Researcher: The target is a CYTH domain-containing protein from unclassified Acidobacteriota, possibly just one domain of it: MTTSLRAVISAEICAKLKALGYARSNRIRLYGEEYEVVSDPFGKDDGVAVEVTTAKERTPRTLKLPKMILRMVSQSRKAA

The starting antibody Fv, numbered sequentially along each chain, is: VH: EVQLLESGGGLVQPGGSLRLSCAASGFTVSNAHMNWVRQAPGKGLEWVSSITSRRGSTYYADSVKGRFTISRDNSKNTLYLQMNSLRAEDTAVYYCAGTEEEDYGTVWGQGTTVTVSS VL: DIQMTQSPSSLSASVGDRVTITCRSSQRVSNYLNWYQQKPGKAPKLLIFVASYLQSGVPSRFRGSGSETDFTLTISGLQPEDSATYYCQQDRREPYTFGGGTKVEIK

The predicted pose of the binder on its target:
Amino acid sequence: MTTSLRAVISAEICAKLKALGYARSNRIRLYGEEYEVVSDPFGKDDGVAVEVTTAKERTPRTLKLPKMILRMVSQSRKAA
Amino acid sequence: EVQLLESGGGLVQPGGSLRLSCAASGFTVSNAHMNWVRQAPGKGLEWVSSITSRRGSTYYADSVKGRFTISRDNSKNTLYLQMNSLRAEDTAVYYCAGTEEEDYGTVWGQGTTVTVSS
Amino acid sequence: DIQMTQSPSSLSASVGDRVTITCRSSQRVSNYLNWYQQKPGKAPKLLIFVASYLQSGVPSRFRGSGSETDFTLTISGLQPEDSATYYCQQDRREPYTFGGGTKVEIK
């Protein structure tokens, strides 16, 4: 139970998330807030996350990405 | 079932005031990035104001800054737009729209009509 | 403010045609670009978010592409129900500006 706080994701998925903007030193915007990304993407629970800071909060904290993002980057086409 | 329902629109003279409401069901306003977007008759969409999830930071288009106030009542799960010093150019359908945290999808209400004329 | 320039302002096309709508931002918006469809008397409906990803329930004939400043919405195999006005919107920073719209009519 203590070993599943952060999981490694495949290099392909990580690269696709980085291409969406979730890469170190990028500024991203989610839900009206601006964050600076300070880690590579990683697995968290049943989704993906990055570590972030803000202007007001310099201590990194985990930001969960939108739940559907993993499905979006894992599968590039819909079945007919 | 997710629904946003605007109300409070009407006919008002220039200089008047109105308060718009957006009641949410199946959708948590305090956990969402909420927006007001308006559309003048025969015109395009114009962002008016937003309030961020949780922290509740507020932002306004220059055209309404100082006259309009966005707010929410989390106990009633309702978003508000207080509109003061109304002008003819504020005439529009006003939409409530929002995106809950950990989602990308945006939910829209049906709109409420504000008409400002002398 | 980030200005969004959309073209064409209107177009007329036949069922089955491929139509292309462009949207250009005055500043870089990365992939913070949404496409909306609006039919008369109705609220806007989200079609595309993050420049290229379809919202649930949107037909696969809709495709979004582009990044930074130049974006495209393509409808492949136009259907009668696609008669509407289409808007792009950036959500990189306030004010979250919309394009001027593209009215699509069926011949």

Modeller: All structures and binding effects here are predictions, and none has been measured.

Researcher: What does VL Tyr53 to Phe, in CDR-L2, do?

Modeller: The modelled interface improves. Phe keeps the contacts with target Leu20 and Met72 and adds Ile69. These helical residues are hydrophobic, so they probably suit a ring without a hydroxyl. Elsewhere, VH Tyr104 and VL Phe49 lose target Met72, and VH Glu102 stops resting against target Lys67. This mutant becomes the parent.

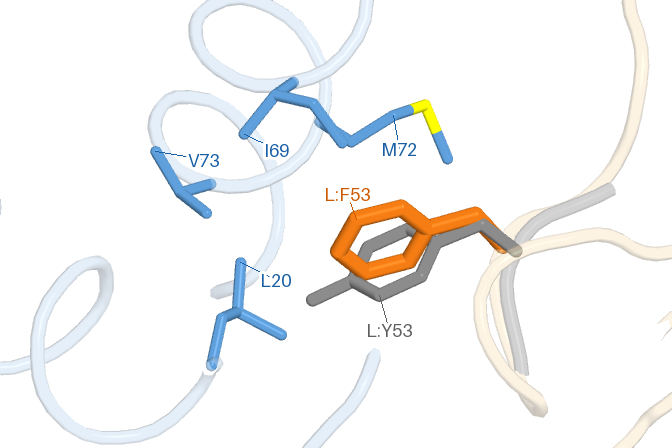
VL Tyr53 to Phe beside target Leu20, Ile69 and Met72, with the old side chain gray, the new one orange and target residues blue. The close-ups each come from a single predicted structure, whose polar contacts are dashed; the text goes by what most predictions agree on, which may be fewer bonds.

Researcher: What about VH Arg54 to Asn in CDR-H2, VH Glu100 to Arg in CDR-H3 and VL Phe53 to Leu?

Modeller: That mutant is far less likely to bind, by the model, and has no reliable placement. In the parent, Arg54 lies near the like charge of target Arg61, Glu100 grazes target Tyr31, and Phe53 covers the hydrophobic patch. The charge reversal or the lost ring could matter, but neither is isolated.

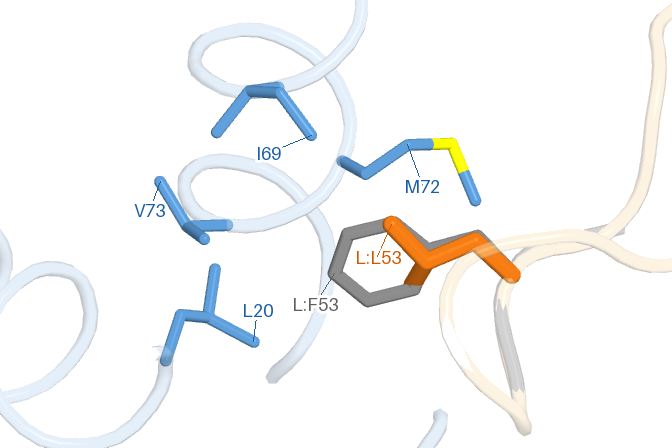
VL Phe53 to Leu, overlaid on the parent's pose, with target Leu20, Ile69 and Met72.

Researcher: And VH Thr52 to Val in CDR-H2, VH Glu101 to Trp in CDR-H3 and VL Glu94 to Gln in CDR-L3?

Modeller: These are predicted to be very damaging, and no credible complex emerges. Val lacks the hydroxyl for Thr52's hydrogen bond to target Glu33, Trp adds bulk where Glu101 meets target Tyr31, and Gln lacks the charge for Glu94's salt bridge to target Arg29. Their separate effects are unknown.

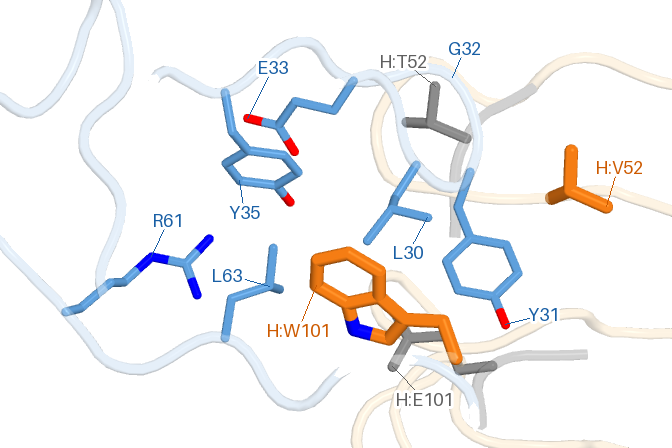
VH Glu101 to Trp and Thr52 to Val, with target Tyr31, Gly32, Glu33 and Arg61.

Researcher: How does VH Thr99 to Ile, in CDR-H3, fare alone?

Modeller: The modelled interface deteriorates sharply, though neither side chain touches the target consistently. A backbone hydrogen bond to target Tyr31 passes from VH Glu102 to Glu101, and Glu102 gains a salt bridge to target Lys67. The larger side chain may disturb the loop in this parent, but the contacts do not explain so large a loss.

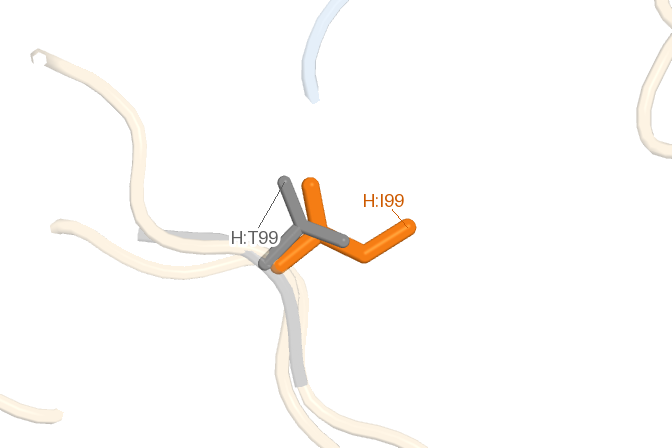
VH Thr99 to Ile, with no target residue near enough to draw.

Researcher: Suppose we combine VH Arg54 to Lys, VH Glu102 to Pro in CDR-H3 and VL Phe53 to Met?

Modeller: Predicted binding is much poorer. Met53 keeps the ring's hydrophobic partners, and Lys54 makes no lasting contact. Pro102 retains the backbone bond to target Tyr31 but loses the salt bridge to Lys64 and the backbone bond to Lys67. Proline has neither a charge nor an amide hydrogen, which makes it a plausible but unproven cause.

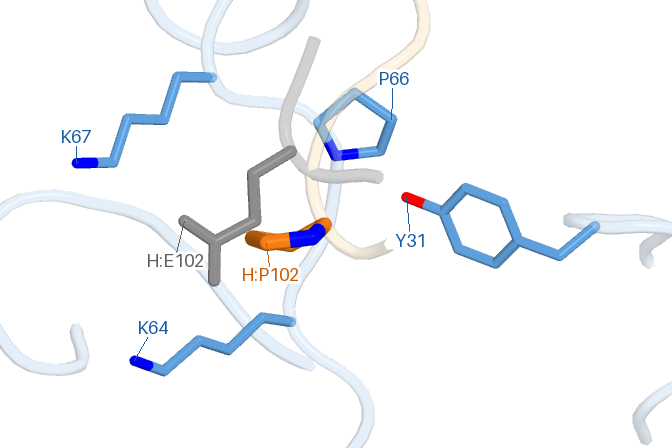
VH Glu102 to Pro, with target Tyr31, Lys64 and Lys67.

Researcher: What happens with VH His33 to Ala in CDR-H1, VH Arg54 to Tyr and VH Tyr104 to Leu in CDR-H3?

Modeller: The mutant is far less likely to bind, by the model, which cannot place it with confidence. It removes the His33 ring from target Tyr31 and Gly32, and the Tyr104 ring from target Pro66. Any relief of repulsion between Arg54 and target Arg61 appears insufficient.

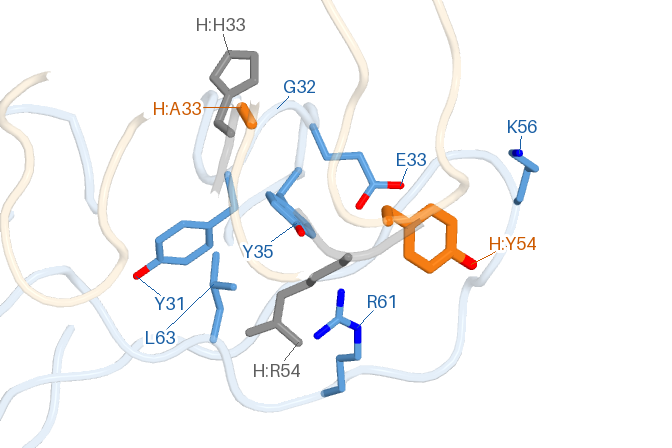
VH Arg54 to Tyr and His33 to Ala, with target Tyr31, Gly32 and Arg61.

Researcher: And VH His33 to Ala by itself?

Modeller: That alone is predicted to be severely damaging, again without a dependable pose. In this parent, shrinking the ring to a methyl probably leaves unfilled space beside the target's Tyr31–Gly32 loop.

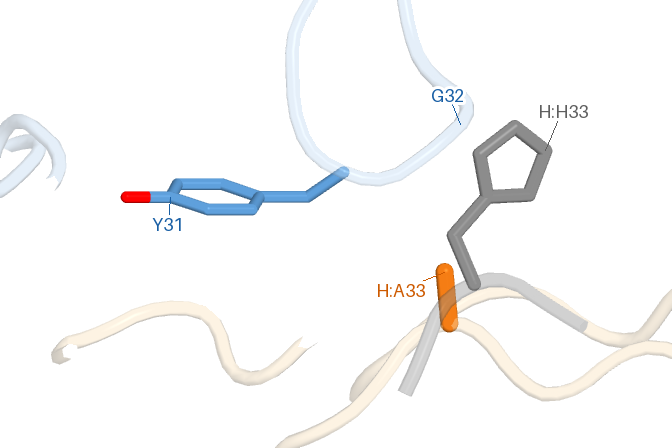
VH His33 to Ala, with target Tyr31 and Gly32.

Researcher: What of VH Tyr59 to Asp in CDR-H2, VH Tyr104 to Gly and VL Phe53 to Trp?

Modeller: The modelled interface deteriorates greatly. Asp59 loses a faint contact with target Gly32. Gly104 only skims target Pro66 and Met68, whereas Tyr lay against Pro66. Trp53 keeps target Leu20 and Met72 but trades Ile69 for Lys78. Poorer hydrophobic fit may be the cost, though no single substitution can be blamed.

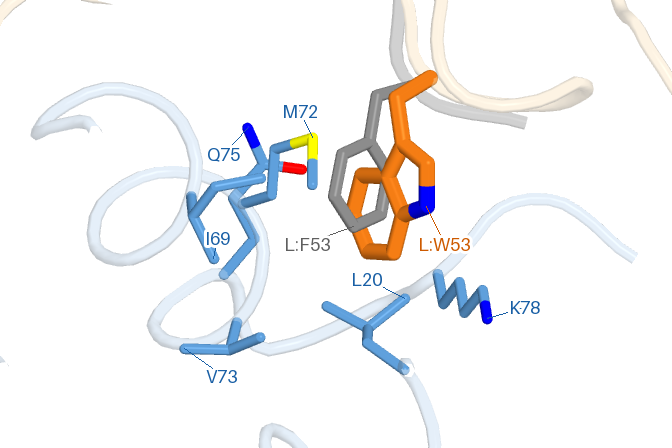
VL Phe53 to Trp, with target Leu20, Ile69, Met72 and Lys78.

Researcher: Take VH Glu102 to Tyr and Asp103 to Leu, both in CDR-H3, with VL Tyr32 to Leu in CDR-L1.

Modeller: Binding becomes far less likely, by the model, and the pose is uncertain. Two acidic groups disappear near the target's lysines, including Glu102's salt bridge to Lys64, although Asp103 only brushed target Pro66. Leu also cannot reproduce Tyr32's combination of packing against target Ile28 and Arg29 and hydrogen bonding to the Arg29 backbone.

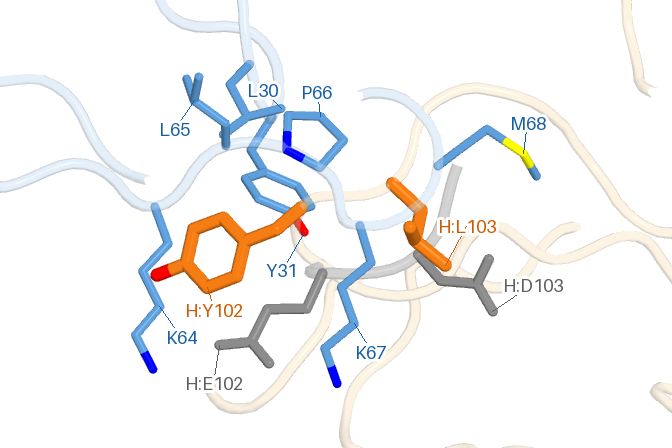
VH Glu102 to Tyr and Asp103 to Leu, with target Lys64, Pro66 and Lys67.

Researcher: How about VH Tyr59 to His, VL Tyr32 to Arg and VL Arg92 to Ser in CDR-L3?

Modeller: The set is predicted to be highly damaging, with no trustworthy complex. Tyr59 had little contact to lose. Arg32 would bring positive charge toward target Arg29, while Ser92 removes a like charge there but forfeits a salt bridge to target Glu34. Either VL substitution could contribute.

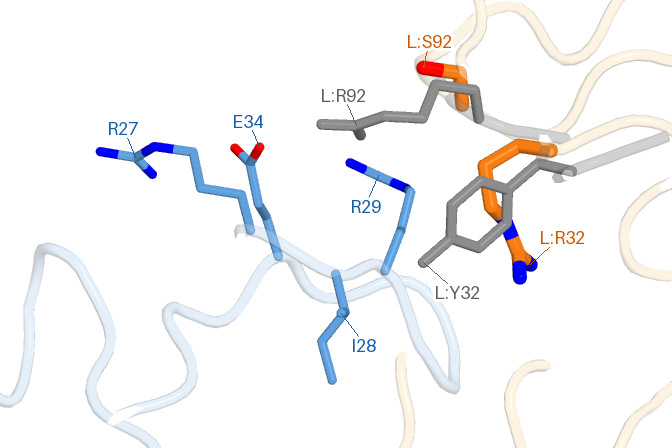
VL Arg92 to Ser and Tyr32 to Arg, with target Ile28, Arg29 and Glu34.

Researcher: And VH Arg55 to Leu in CDR-H2, with VL Tyr32 to Glu and VL Glu94 to Gln?

Modeller: Predicted binding falls steeply, and the model settles on no arrangement. Leu55 removes a like charge near target Lys56, and Glu32 might attract target Arg29, but the Tyr32 ring and Glu94 salt bridge are gone. Charge matching at position 32 may be a poor replacement for aromatic packing.

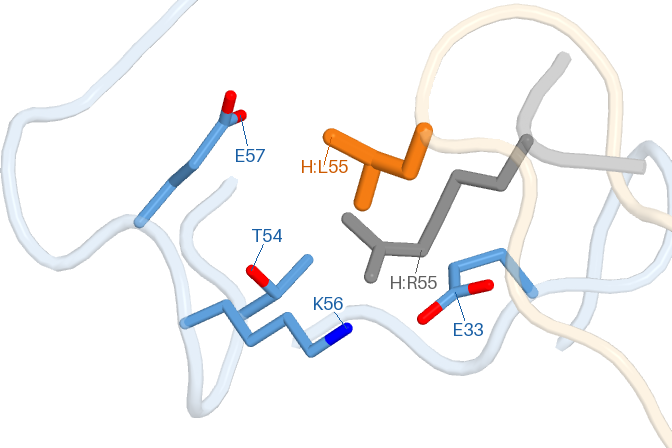
VH Arg55 to Leu, with target Lys56 and Glu57.

Researcher: What does VH His33 to Ala do alongside VH Tyr104 to Phe and Thr106 to Ser in CDR-H3?

Modeller: This mutant is also far less likely to bind, by the model, and its placement is unreliable. Phe retains the ring that met target Pro66, and Thr106 had no regular partner. Ala33 alone gave a similar result, so this says little about the other two.

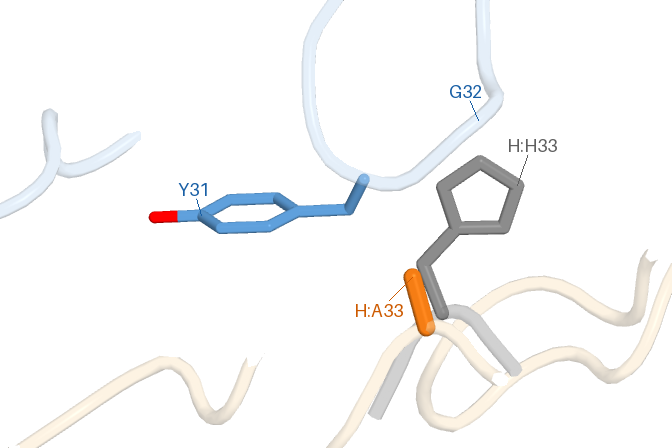
VH His33 to Ala, overlaid on the parent's pose, with target Tyr31 and Gly32.

Researcher: What about VH Tyr59 to Val alone?

Modeller: It is predicted to be tolerated, with little overall change. The slight contact with target Gly32 goes, as does VL Arg92's backbone bond to target Arg29. The ring seems peripheral, and the parent stays.

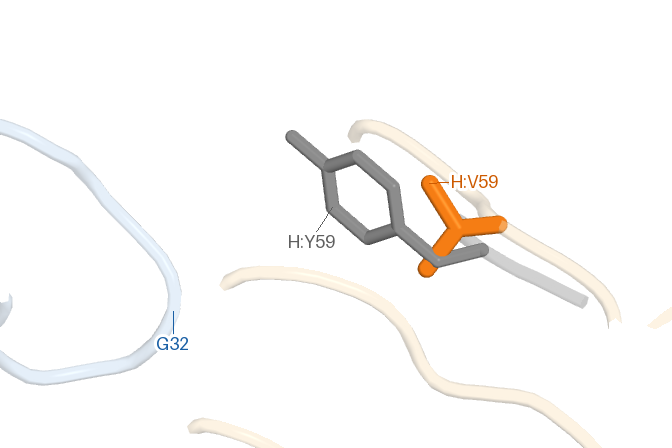
VH Tyr59 to Val, with target Gly32.

Researcher: And VL Glu94 to Ile?

Modeller: The modelled interface is about as good as before. Ile loses the salt bridge and only grazes target Arg29, but VL Tyr96 now lies against that arginine, perhaps compensating. The salt bridge looks dispensable, though the mutant does not replace the parent.

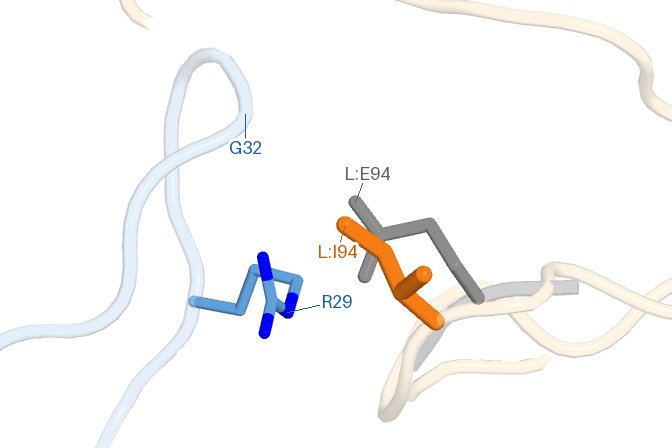
VL Glu94 to Ile, with target Arg29 and Gly32.

Researcher: What comes of VH His33 to Ala, VH Thr99 to Ile and VL Ser52 to Lys in CDR-L2?

Modeller: Together they are predicted to be strongly advantageous, and this becomes the parent. The pose shifts. Ala33 meets target Gly32 and Glu33, Ile99 reaches target Tyr31, and Lys52 rests against target Met72, where Ser had no stable contact. VH Ser53 gains hydrogen bonds to target Glu33 and VH Arg55 meets target Glu57, while VH Glu102 loses its backbone bonds and VH Thr52 leaves target Gly32.

Researcher: Why, when both VH substitutions are predicted to be damaging alone?

Modeller: Perhaps Ala makes room for Ile, which takes over the histidine's contact with target Tyr31. That is an inference, since no mutant separates the pair from Lys52.

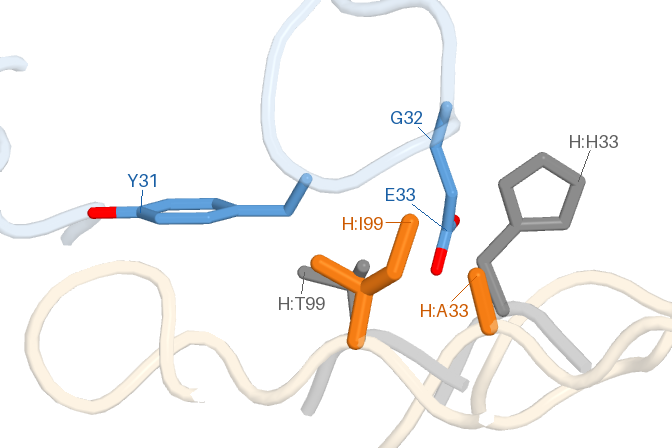
VH His33 to Ala and Thr99 to Ile, with the old binder overlaid on the new pose beside target Tyr31, Gly32 and Glu33.

Researcher: From there, what about VH Ser53 to Pro and Ser57 to Ile in CDR-H2, with VL Lys52 to Pro?

Modeller: The modelled interface deteriorates markedly. Pro53 loses both the side-chain and backbone hydrogen bonds to target Glu33, Ile57 loses a light touch on target Lys56, and Pro52 scarcely reaches target Met72. VH Ala33, Arg54 and Arg55 also lose packing, although VL Arg92 gains a backbone bond to target Arg29. Proline's inability to donate hydrogen bonds may explain part of the loss.

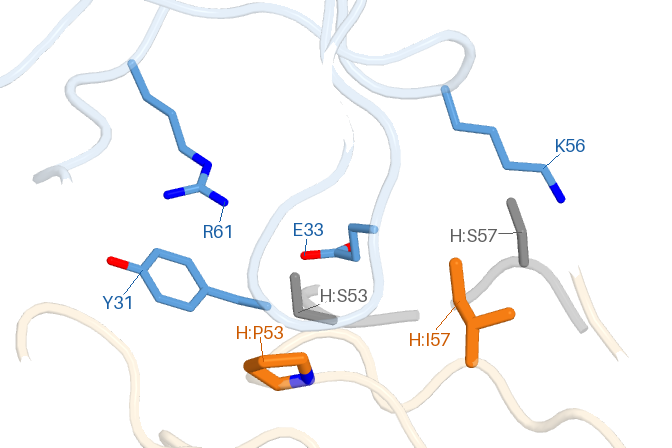
VH Ser53 to Pro and Ser57 to Ile, with target Tyr31, Glu33 and Lys56.

Researcher: Which design comes out best overall?

Modeller: The one carrying VH His33 to Ala, VH Thr99 to Ile, VL Ser52 to Lys and VL Tyr53 to Phe. It is predicted to be far more likely to bind than the start, with a confidently modelled interface. Its sequence is: VH: EVQLLESGGGLVQPGGSLRLSCAASGFTVSNAAMNWVRQAPGKGLEWVSSITSRRGSTYYADSVKGRFTISRDNSKNTLYLQMNSLRAEDTAVYYCAGIEEEDYGTVWGQGTTVTVSS VL: DIQMTQSPSSLSASVGDRVTITCRSSQRVSNYLNWYQQKPGKAPKLLIFVAKFLQSGVPSRFRGSGSETDFTLTISGLQPEDSATYYCQQDRREPYTFGGGTKVEIK

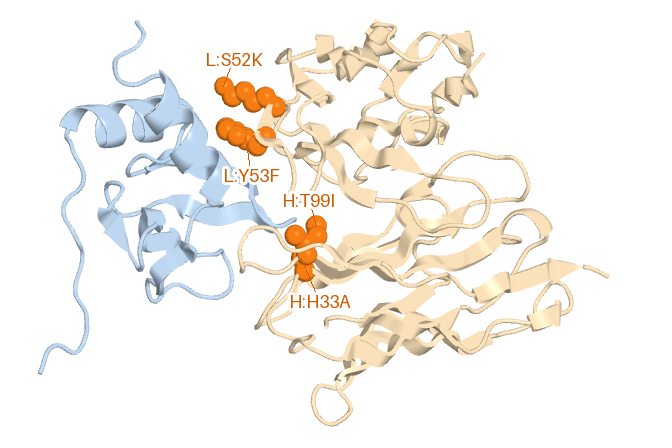
The final complex, with the target pale blue, the binder pale orange and side chains that differ from the start as orange spheres.

Researcher: So what does this target want from a binder?

Modeller: The predictions favor close packing around the target's Tyr31–Gly32 loop, with a small residue at VH 33, an aliphatic one at VH 99 and an aromatic one at VH 104, which also covers target Leu30 and Pro66. Polar partners surround this center: VH Ser53 bonds to target Glu33, VH Glu101 to Tyr35 and Arg61, and VH Arg55 and Asp103 to the backbones of Lys56 and Lys67, respectively.

On the VL side, they favor Tyr32 against target Ile28 and Arg29, and hydrophobic Phe53 against target Met68, Ile69 and Met72, with Lys52 alongside. VH 59 and VL 94 look permissive, at least in the earlier pose.

The predictions argue against introducing VH Ala33 or Ile99 alone. Less certainly, because these changes come only in combinations, they disfavor prolines at hydrogen-bonding positions and removing the rings at VL 32 or VH 104.